How does a small protein hold a surface that is greasy and positively charged at once? That was the problem at this site on a YdhG-like domain-containing protein from Bacteria. Exposed aromatic rings asked for nonpolar partners, while the lysines and arginines around them asked for acids. Every structure and every binding outcome described here was calculated by computer; none was measured.

The target chain was: MTNKVDEWYAKDRPWRAELLKLREVLKTTGLGEAFKWNGPCYTGGGGNICAVWSMKENCALAFFKGALLTDSEGVLAAPGANSRSMRTMRFTSVAQIEARADTIRAYAAEAIALEAAGAKVTFDADDLEPPGELTEALEDDPDLREAFDALTPGRRRGWMLHFAGAKQAATRARRVEKARPLILAGKGYNER

The binder was a 63-residue minibinder, and it began as: MSERKREFIATLREIYDDFKEEGLDDEEEFDFDALVDGIDLDDDENREEIVANFIDMLQMFQQ

Folding the sequences together gives this model.
């Protein structure tokens, strides 16, 4: 039986040479190599540390708790505007990966130590950026704003996750409108 | 339903199940079906970005 990680890296996918070089560097980091979530996943310190992705514009080394990393070299970027925890290091050439090999090792070591110490990216529900459709509804309806602000942090997080989970603006707006009577009643998403 | 779509849903479910096992804040406020309801499961071009956003969202509620 062939190792699934070996199969993943052997497949003819975008950035294959870069992915193979990145794997070589990762083998020098002390991370365990596993197959999770349909791809290579790297473990250490008792948890999941990072993953390797073949993206359209680059290959990526994604640190699941990258926001905790010092990033002294300034080479991490959020994968999206609302990314609170995950950070990626992105590559478009083998030379770029070779140039960053020491940085990759240092960041992996820092991530392993943080995971072993039980470090977590902490969020306050009030620190979440609401989708624009929710912001508009709250601006247009003072009673809804008062009711939303009075929800417990958990109930606010539940609603915001439900709204933000929709990629299309029309879907987010529909979800906010359907949520209105429940929010006015002080309820969370799962109490509907 | 295509094999690729089934594989994508299975990936998202595995992620959700792994996070739930480790502990999620306010897990009674959401479940897998609610989380994926608005995801474009037919979007083949942006699956890695969708997965990244899904993981990042779950980490916001990790205990």

In the starting model, helix 1 of the binder lay against the target's Trp37, with Thr11, Ile15 and Phe19 touching the ring and Glu14 and Asp18 adding hydrogen bonds. Helix 3 covered a second patch. There Glu48 met the target's Met55, Ala52 met Pro79 and Met86, and Asp56 hydrogen-bonded to the backbone of Arg84, Ser85 and Met86. Between these helices, the binder's Asp37 formed a salt bridge with the target's Arg175. Each variant below was built on the incumbent, the best design up to that point.

## Variant 1: positions 28 and 43

The edits were E28R and D43E. In silico, the pair was not expected to alter affinity for the target, so the incumbent stayed. Glu28, in a loop, had only grazed the target's Asn190, and Asp43, in another loop, had touched nothing consistently. Arg28 and Glu43 made no lasting contacts either. The binder did settle into a different pose, but with so little at stake at either position, a flat result was plausible.

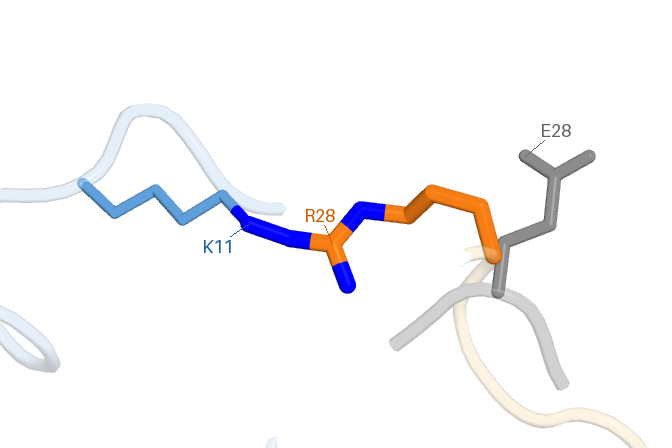
Close-up of E28R, with the old side chain in gray, the new one in orange and the target's Lys11 in blue, the old binder being laid onto the new pose. Each close-up shows one of several predicted models, with close polar atoms joined by dashes; some don't hold up in repeat predictions, and the text doesn't count them.

## Variant 2: positions 28 and 56

The edits were E28A and D56R. In this model, they appeared to leave the binder much worse at binding the target, and neither was kept. Asp56, on helix 3, had touched the target's Ser83 and hydrogen-bonded to the backbone of three residues beyond it. With both edits in place, the model offered no placement worth trusting, so there were no new contacts to read. Arginine probably suited this spot badly because it brought positive charge close to the target's Arg84. Still, the edits were tested together, and the blame could not be divided.

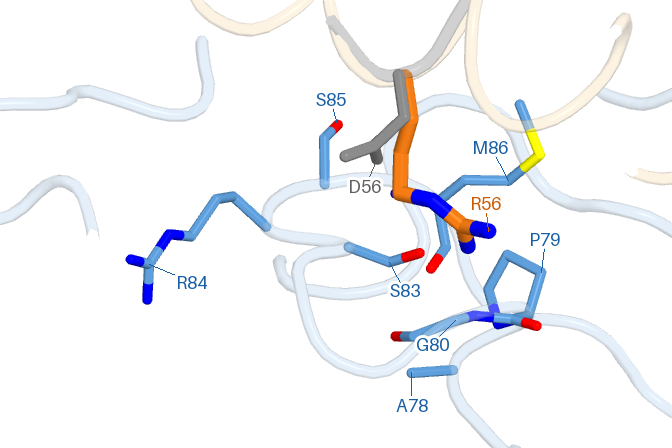
Close-up of D56R, laid onto the earlier design's pose, with the target's Ala78, Pro79, Gly80, Ser83, Arg84, Ser85 and Met86.

## Variant 3: position 18

The edit was D18Q. Compared with the incumbent, it produced much looser predicted binding and was dropped. Asp18, on helix 1, had hydrogen-bonded to the target's Trp37 and rested against its ring. With Gln18, the modelled complex was too uncertain to interpret. Glutamine can still hydrogen-bond, so its longer side chain may have been the difficulty.

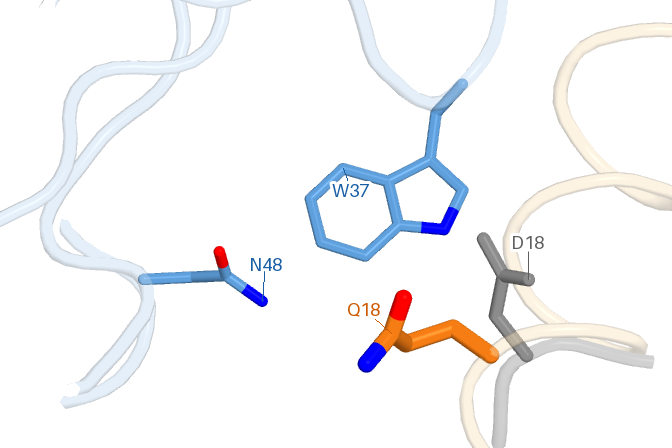
Close-up of D18Q, with the target's Trp37 and Asn48.

## Variant 4: positions 29 and 56

The edits were E29L and D56P. Under this pair, predicted affinity for the target went down steeply, and the incumbent stood. Glu29, in a loop, had used its backbone to hydrogen-bond to the target's Asn190, while its acid sat near another acid, Glu191. Asp56 had held the backbone around Arg84. The variant gave no reliable pose. Proline has no side-chain group for hydrogen bonding, which would have cost the contacts of Asp56, but the effect of Leu29 could not be separated out.

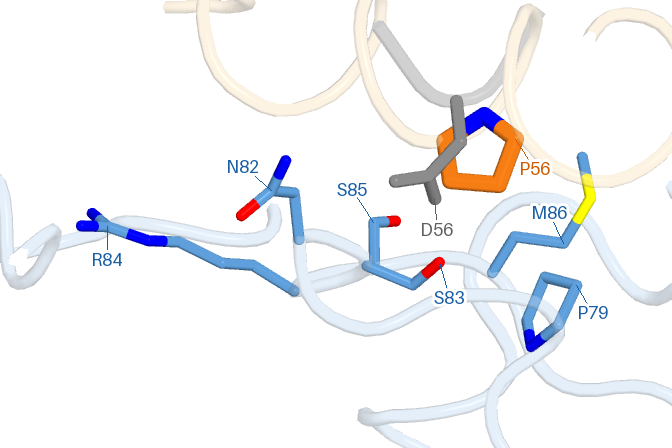
Close-up of D56P, with the target's Pro79, Asn82, Ser83, Arg84, Ser85 and Met86.

## Variant 5: position 28 alone

The edit was E28R, this time by itself. In silico, it was expected to lower affinity for the target, and it was not carried forward. The light touch of Glu28 on Asn190 gave way to Arg28 lying against the target's Asn38, in a different pose. On paper that was a gain in contact, so the contacts did not explain the loss. Nor did they show why the same edit had come out level alongside D43E.

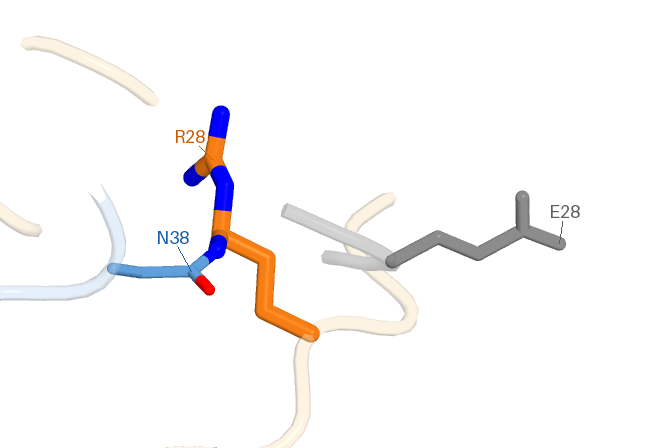
Close-up of E28R, with the target's Asn38, the old binder being laid onto the new pose.

## Variant 6: position 48

The edit was E48Y. In this model, it appeared to leave the binder far better at binding the target, and Tyr48 joined the incumbent. Glu48, on helix 3, had touched only the target's Met55. Tyr48 reached Trp53, Ser54 and Met55. An aromatic ring probably suited this nonpolar patch better than a charged acid did.

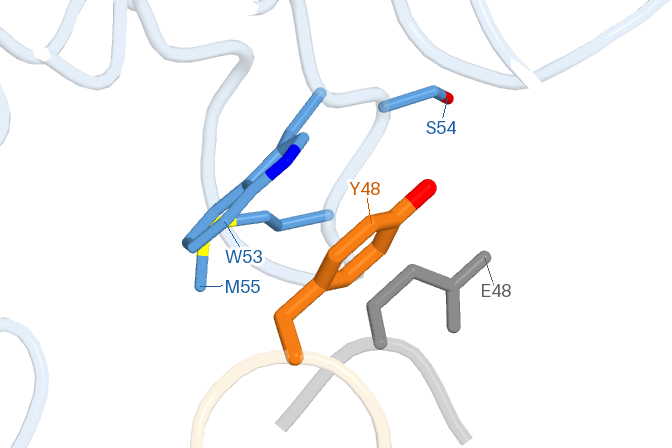
Close-up of E48Y, with the target's Trp53, Ser54 and Met55.

## Variant 7: positions 46 and 61

The edits were N46D and F61Y, both on helix 3. Compared with the incumbent, they produced tighter predicted binding, and both were kept. Asn46 had made no steady contact, whereas Asp46 formed a salt bridge with the target's Lys167. Phe61 had leaned on Leu161, whereas Tyr61 hydrogen-bonded to Asn190 and lay against it. Each change paired the new side chain with a suitable partner, acid with base and polar with polar, but the test did not show which mattered more.

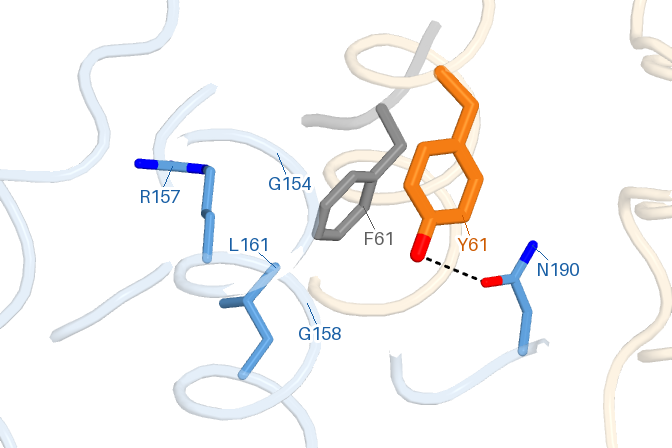
Close-up of F61Y, with the target's Gly154, Arg157, Gly158, Leu161 and Asn190.

## Variant 8: positions 14 and 48

The edits were E14S and Y48E, the second restoring the original residue. Under this pair, predicted affinity for the target dropped sharply, and the incumbent was retained. Glu14, on helix 1, had touched Trp37 and hydrogen-bonded to its backbone; Ser14 made no steady contact. Tyr48 had covered Trp53 and Met55; Glu48 only brushed Gly154. The pose shifted, and contacts from Phe30, Ala34 and Leu35 to the target's Tyr189 and Arg175 disappeared. Serine was probably too short to replace Glu14, though the two edits' shares remained unknown.

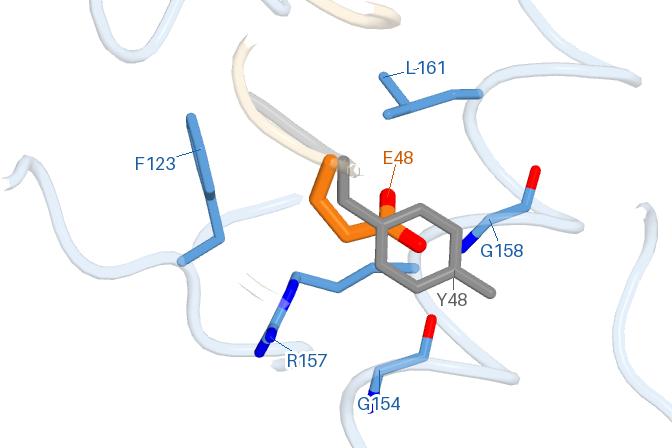
Close-up of Y48E, with the target's Phe123, Gly154, Arg157, Gly158 and Leu161, the old binder being laid onto the new pose.

## Variant 9: position 45

The edit was E45A. In silico, it was expected to lower affinity for the target, so Glu45 stayed. On helix 3, Glu45 had touched Met55 and formed a salt bridge with the target's Arg90. Ala45 managed only a faint contact with Lys167. The pose shifted too, trading some contacts elsewhere for others. Losing the acid that had paired with Arg90 was the likeliest cost.

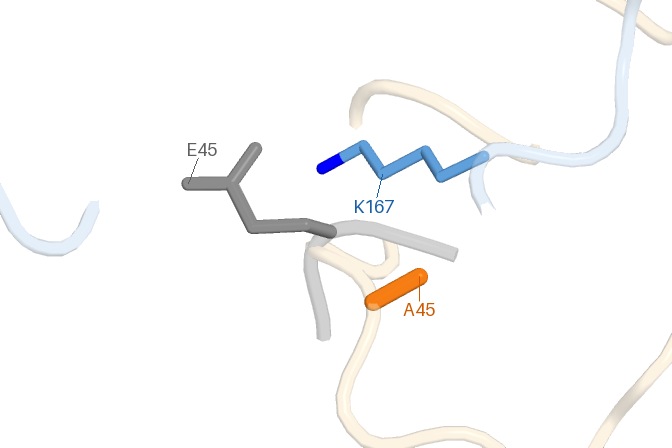
Close-up of E45A, with the target's Lys167, the old binder being laid onto the new pose.

## Variant 10: position 31

The edit was D31W. In this model, it appeared to leave the binder worse at binding the target, and it was set aside. The backbone of Asp31, in a loop, had hydrogen-bonded to the target's Tyr189. Trp31 held no steady contact, and Tyr61 no longer lay against Asn190. The large tryptophan ring seems to have found no nonpolar surface to repay those losses.

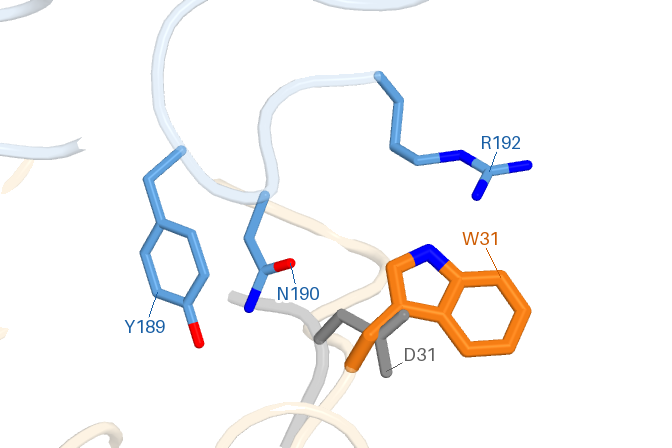
Close-up of D31W, with the target's Tyr189, Asn190 and Arg192.

## Variant 11: position 57

The edit was M57F. Compared with the incumbent, it produced looser predicted binding, and Met57 remained. This helix 3 residue had touched the target's Gly158, Leu161 and Tyr189. Phe57 kept the first two but lost Tyr189, and Tyr61 again came away from Asn190. New contacts from Ile55 to Met86 and from Asp56 to Ser85 did not make up for it. A stiff ring may simply have fitted less well than methionine's flexible chain.

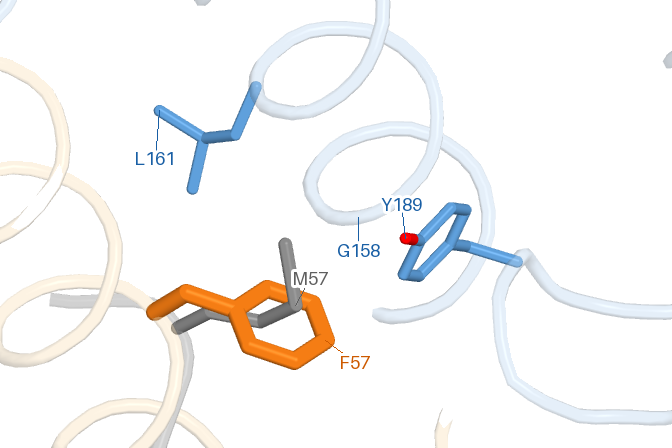
Close-up of M57F, with the target's Gly158, Leu161 and Tyr189.

## Variant 12: positions 48 and 57

The edits were Y48L and M57L. Under this pair, predicted affinity for the target went up, and both leucines entered the incumbent. Leu48 kept Tyr48's contacts with Trp53 and Met55 and added Pro79. Leu57 kept Gly158 and Tyr189 but gave up Leu161. Nearby, Val51 now touched Trp53. Compact nonpolar side chains seemed to suit this surface, though neither leucine was tested alone.

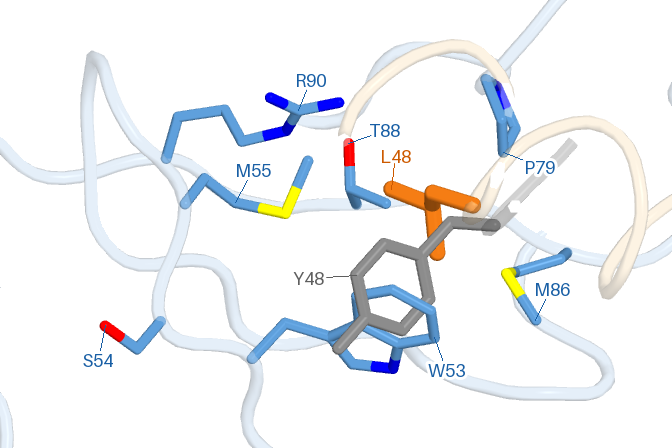
Close-up of Y48L, with the target's Trp53, Ser54, Met55, Pro79, Met86, Thr88 and Arg90.

## Variant 13: positions 48 and 52

The edits were L48W and A52L. In silico, they were expected to lower affinity for the target severely, and neither was adopted. Leu48 had covered Trp53, Met55 and Pro79, while Ala52, one helical turn on, had sat against Pro79 and Met86. The new model was not dependable enough to show any replacement contacts. Both edits added bulk, which may have overfilled the space, but the pair could not be untangled.

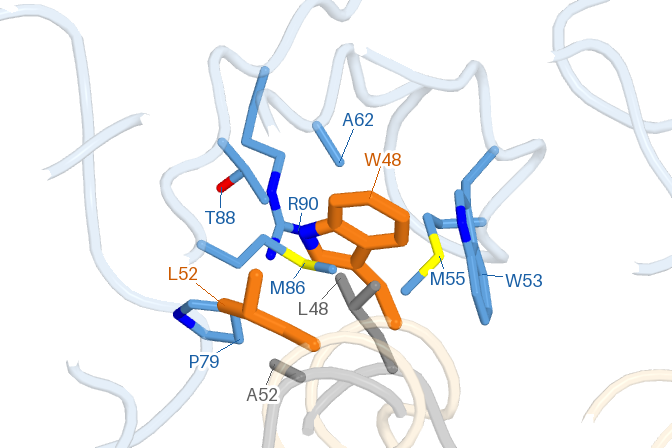
Close-up of L48W and A52L, laid onto the earlier design's pose, with the target's Trp53, Met55, Ala62, Pro79, Met86, Thr88 and Arg90.

## Variant 14: positions 26 and 49

The edits were D26E and E49M. In this model, they appeared to leave the binder no better or worse at binding the target, so the incumbent stood. Position 26, in a loop, touched nothing steadily before or after. Glu49, on helix 3, had met Pro79 and Gly80; Met49 kept only Gly80. Meanwhile, Asp56 gained a salt bridge with the target's Arg157. That gain may have offset the lost contact.

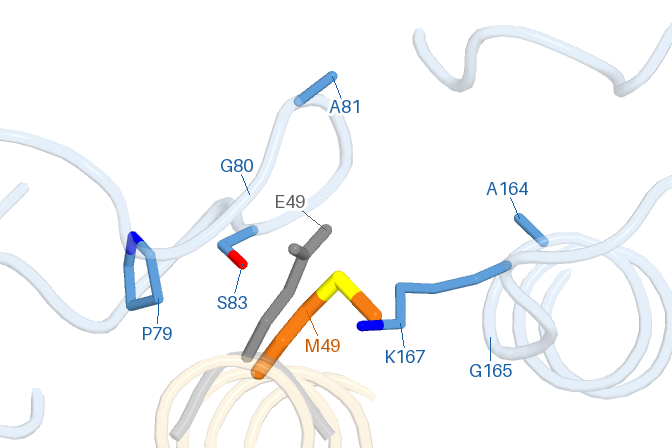
Close-up of E49M, with the target's Pro79, Gly80, Ala81, Ser83, Ala164, Gly165 and Lys167.

## Variant 15: position 18 again

The edit was D18N. Compared with the incumbent, it produced equivalent predicted binding, and Asp18 was kept. Asp18 had hydrogen-bonded to Trp37; Asn18 did the same and also rested against the ring. Asparagine is about the size of aspartate but uncharged, so the negative charge seemed dispensable here.

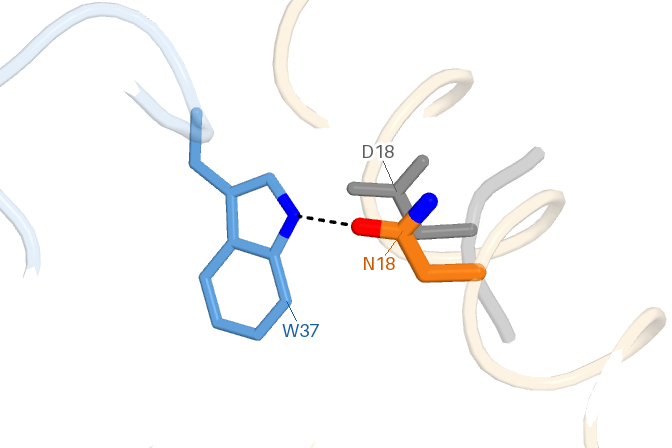
Close-up of D18N, with the target's Trp37.

## What this target wanted

The best design overall was the incumbent from variant 12, which carried N46D, E48L, M57L and F61Y relative to the start. It was predicted to bind far better than the starting design.

The final binder was: MSERKREFIATLREIYDDFKEEGLDDEEEFDFDALVDGIDLDDDEDRLEIVANFIDLLQMYQQ

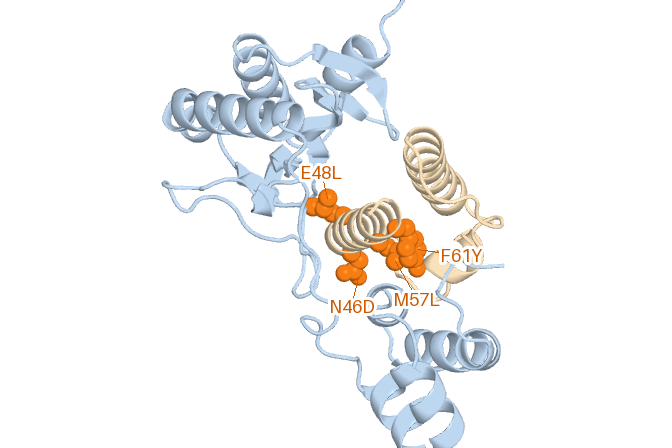
The whole final complex, with the target in pale blue, the binder in pale orange and the side chains that differ from the start as orange spheres.

The predictions favored a nonpolar side chain at position 48, over the target's Trp53 and Met55. Tyrosine far outdid glutamate there, and leucine did well alongside M57L. Tryptophan failed in company with A52L, so extra bulk around 48 and 52 looked risky. At 57, phenylalanine was worse than methionine, while leucine was acceptable in its pairing.

Acids were favored where they met the target's bases or backbone. Glu45, opposite Arg90, was worth keeping. Asp46, opposite Lys167, looked useful, as did Tyr61 beside Asn190, though those two arrived together. Asp56 held the backbone near Arg84, and both variants that replaced it failed badly, each with a second edit present.

Around Trp37, the model kept Thr11, Ile15 and Phe19 against the ring, none of them tested by an edit. Position 18 wanted a short side chain able to hydrogen-bond: aspartate and asparagine served equally, and glutamine did not. Glu14 also looked worth keeping, though its only test was shared with Y48E.

In the loops, tryptophan at 31 was best avoided, and arginine at 28 brought no gain in either test.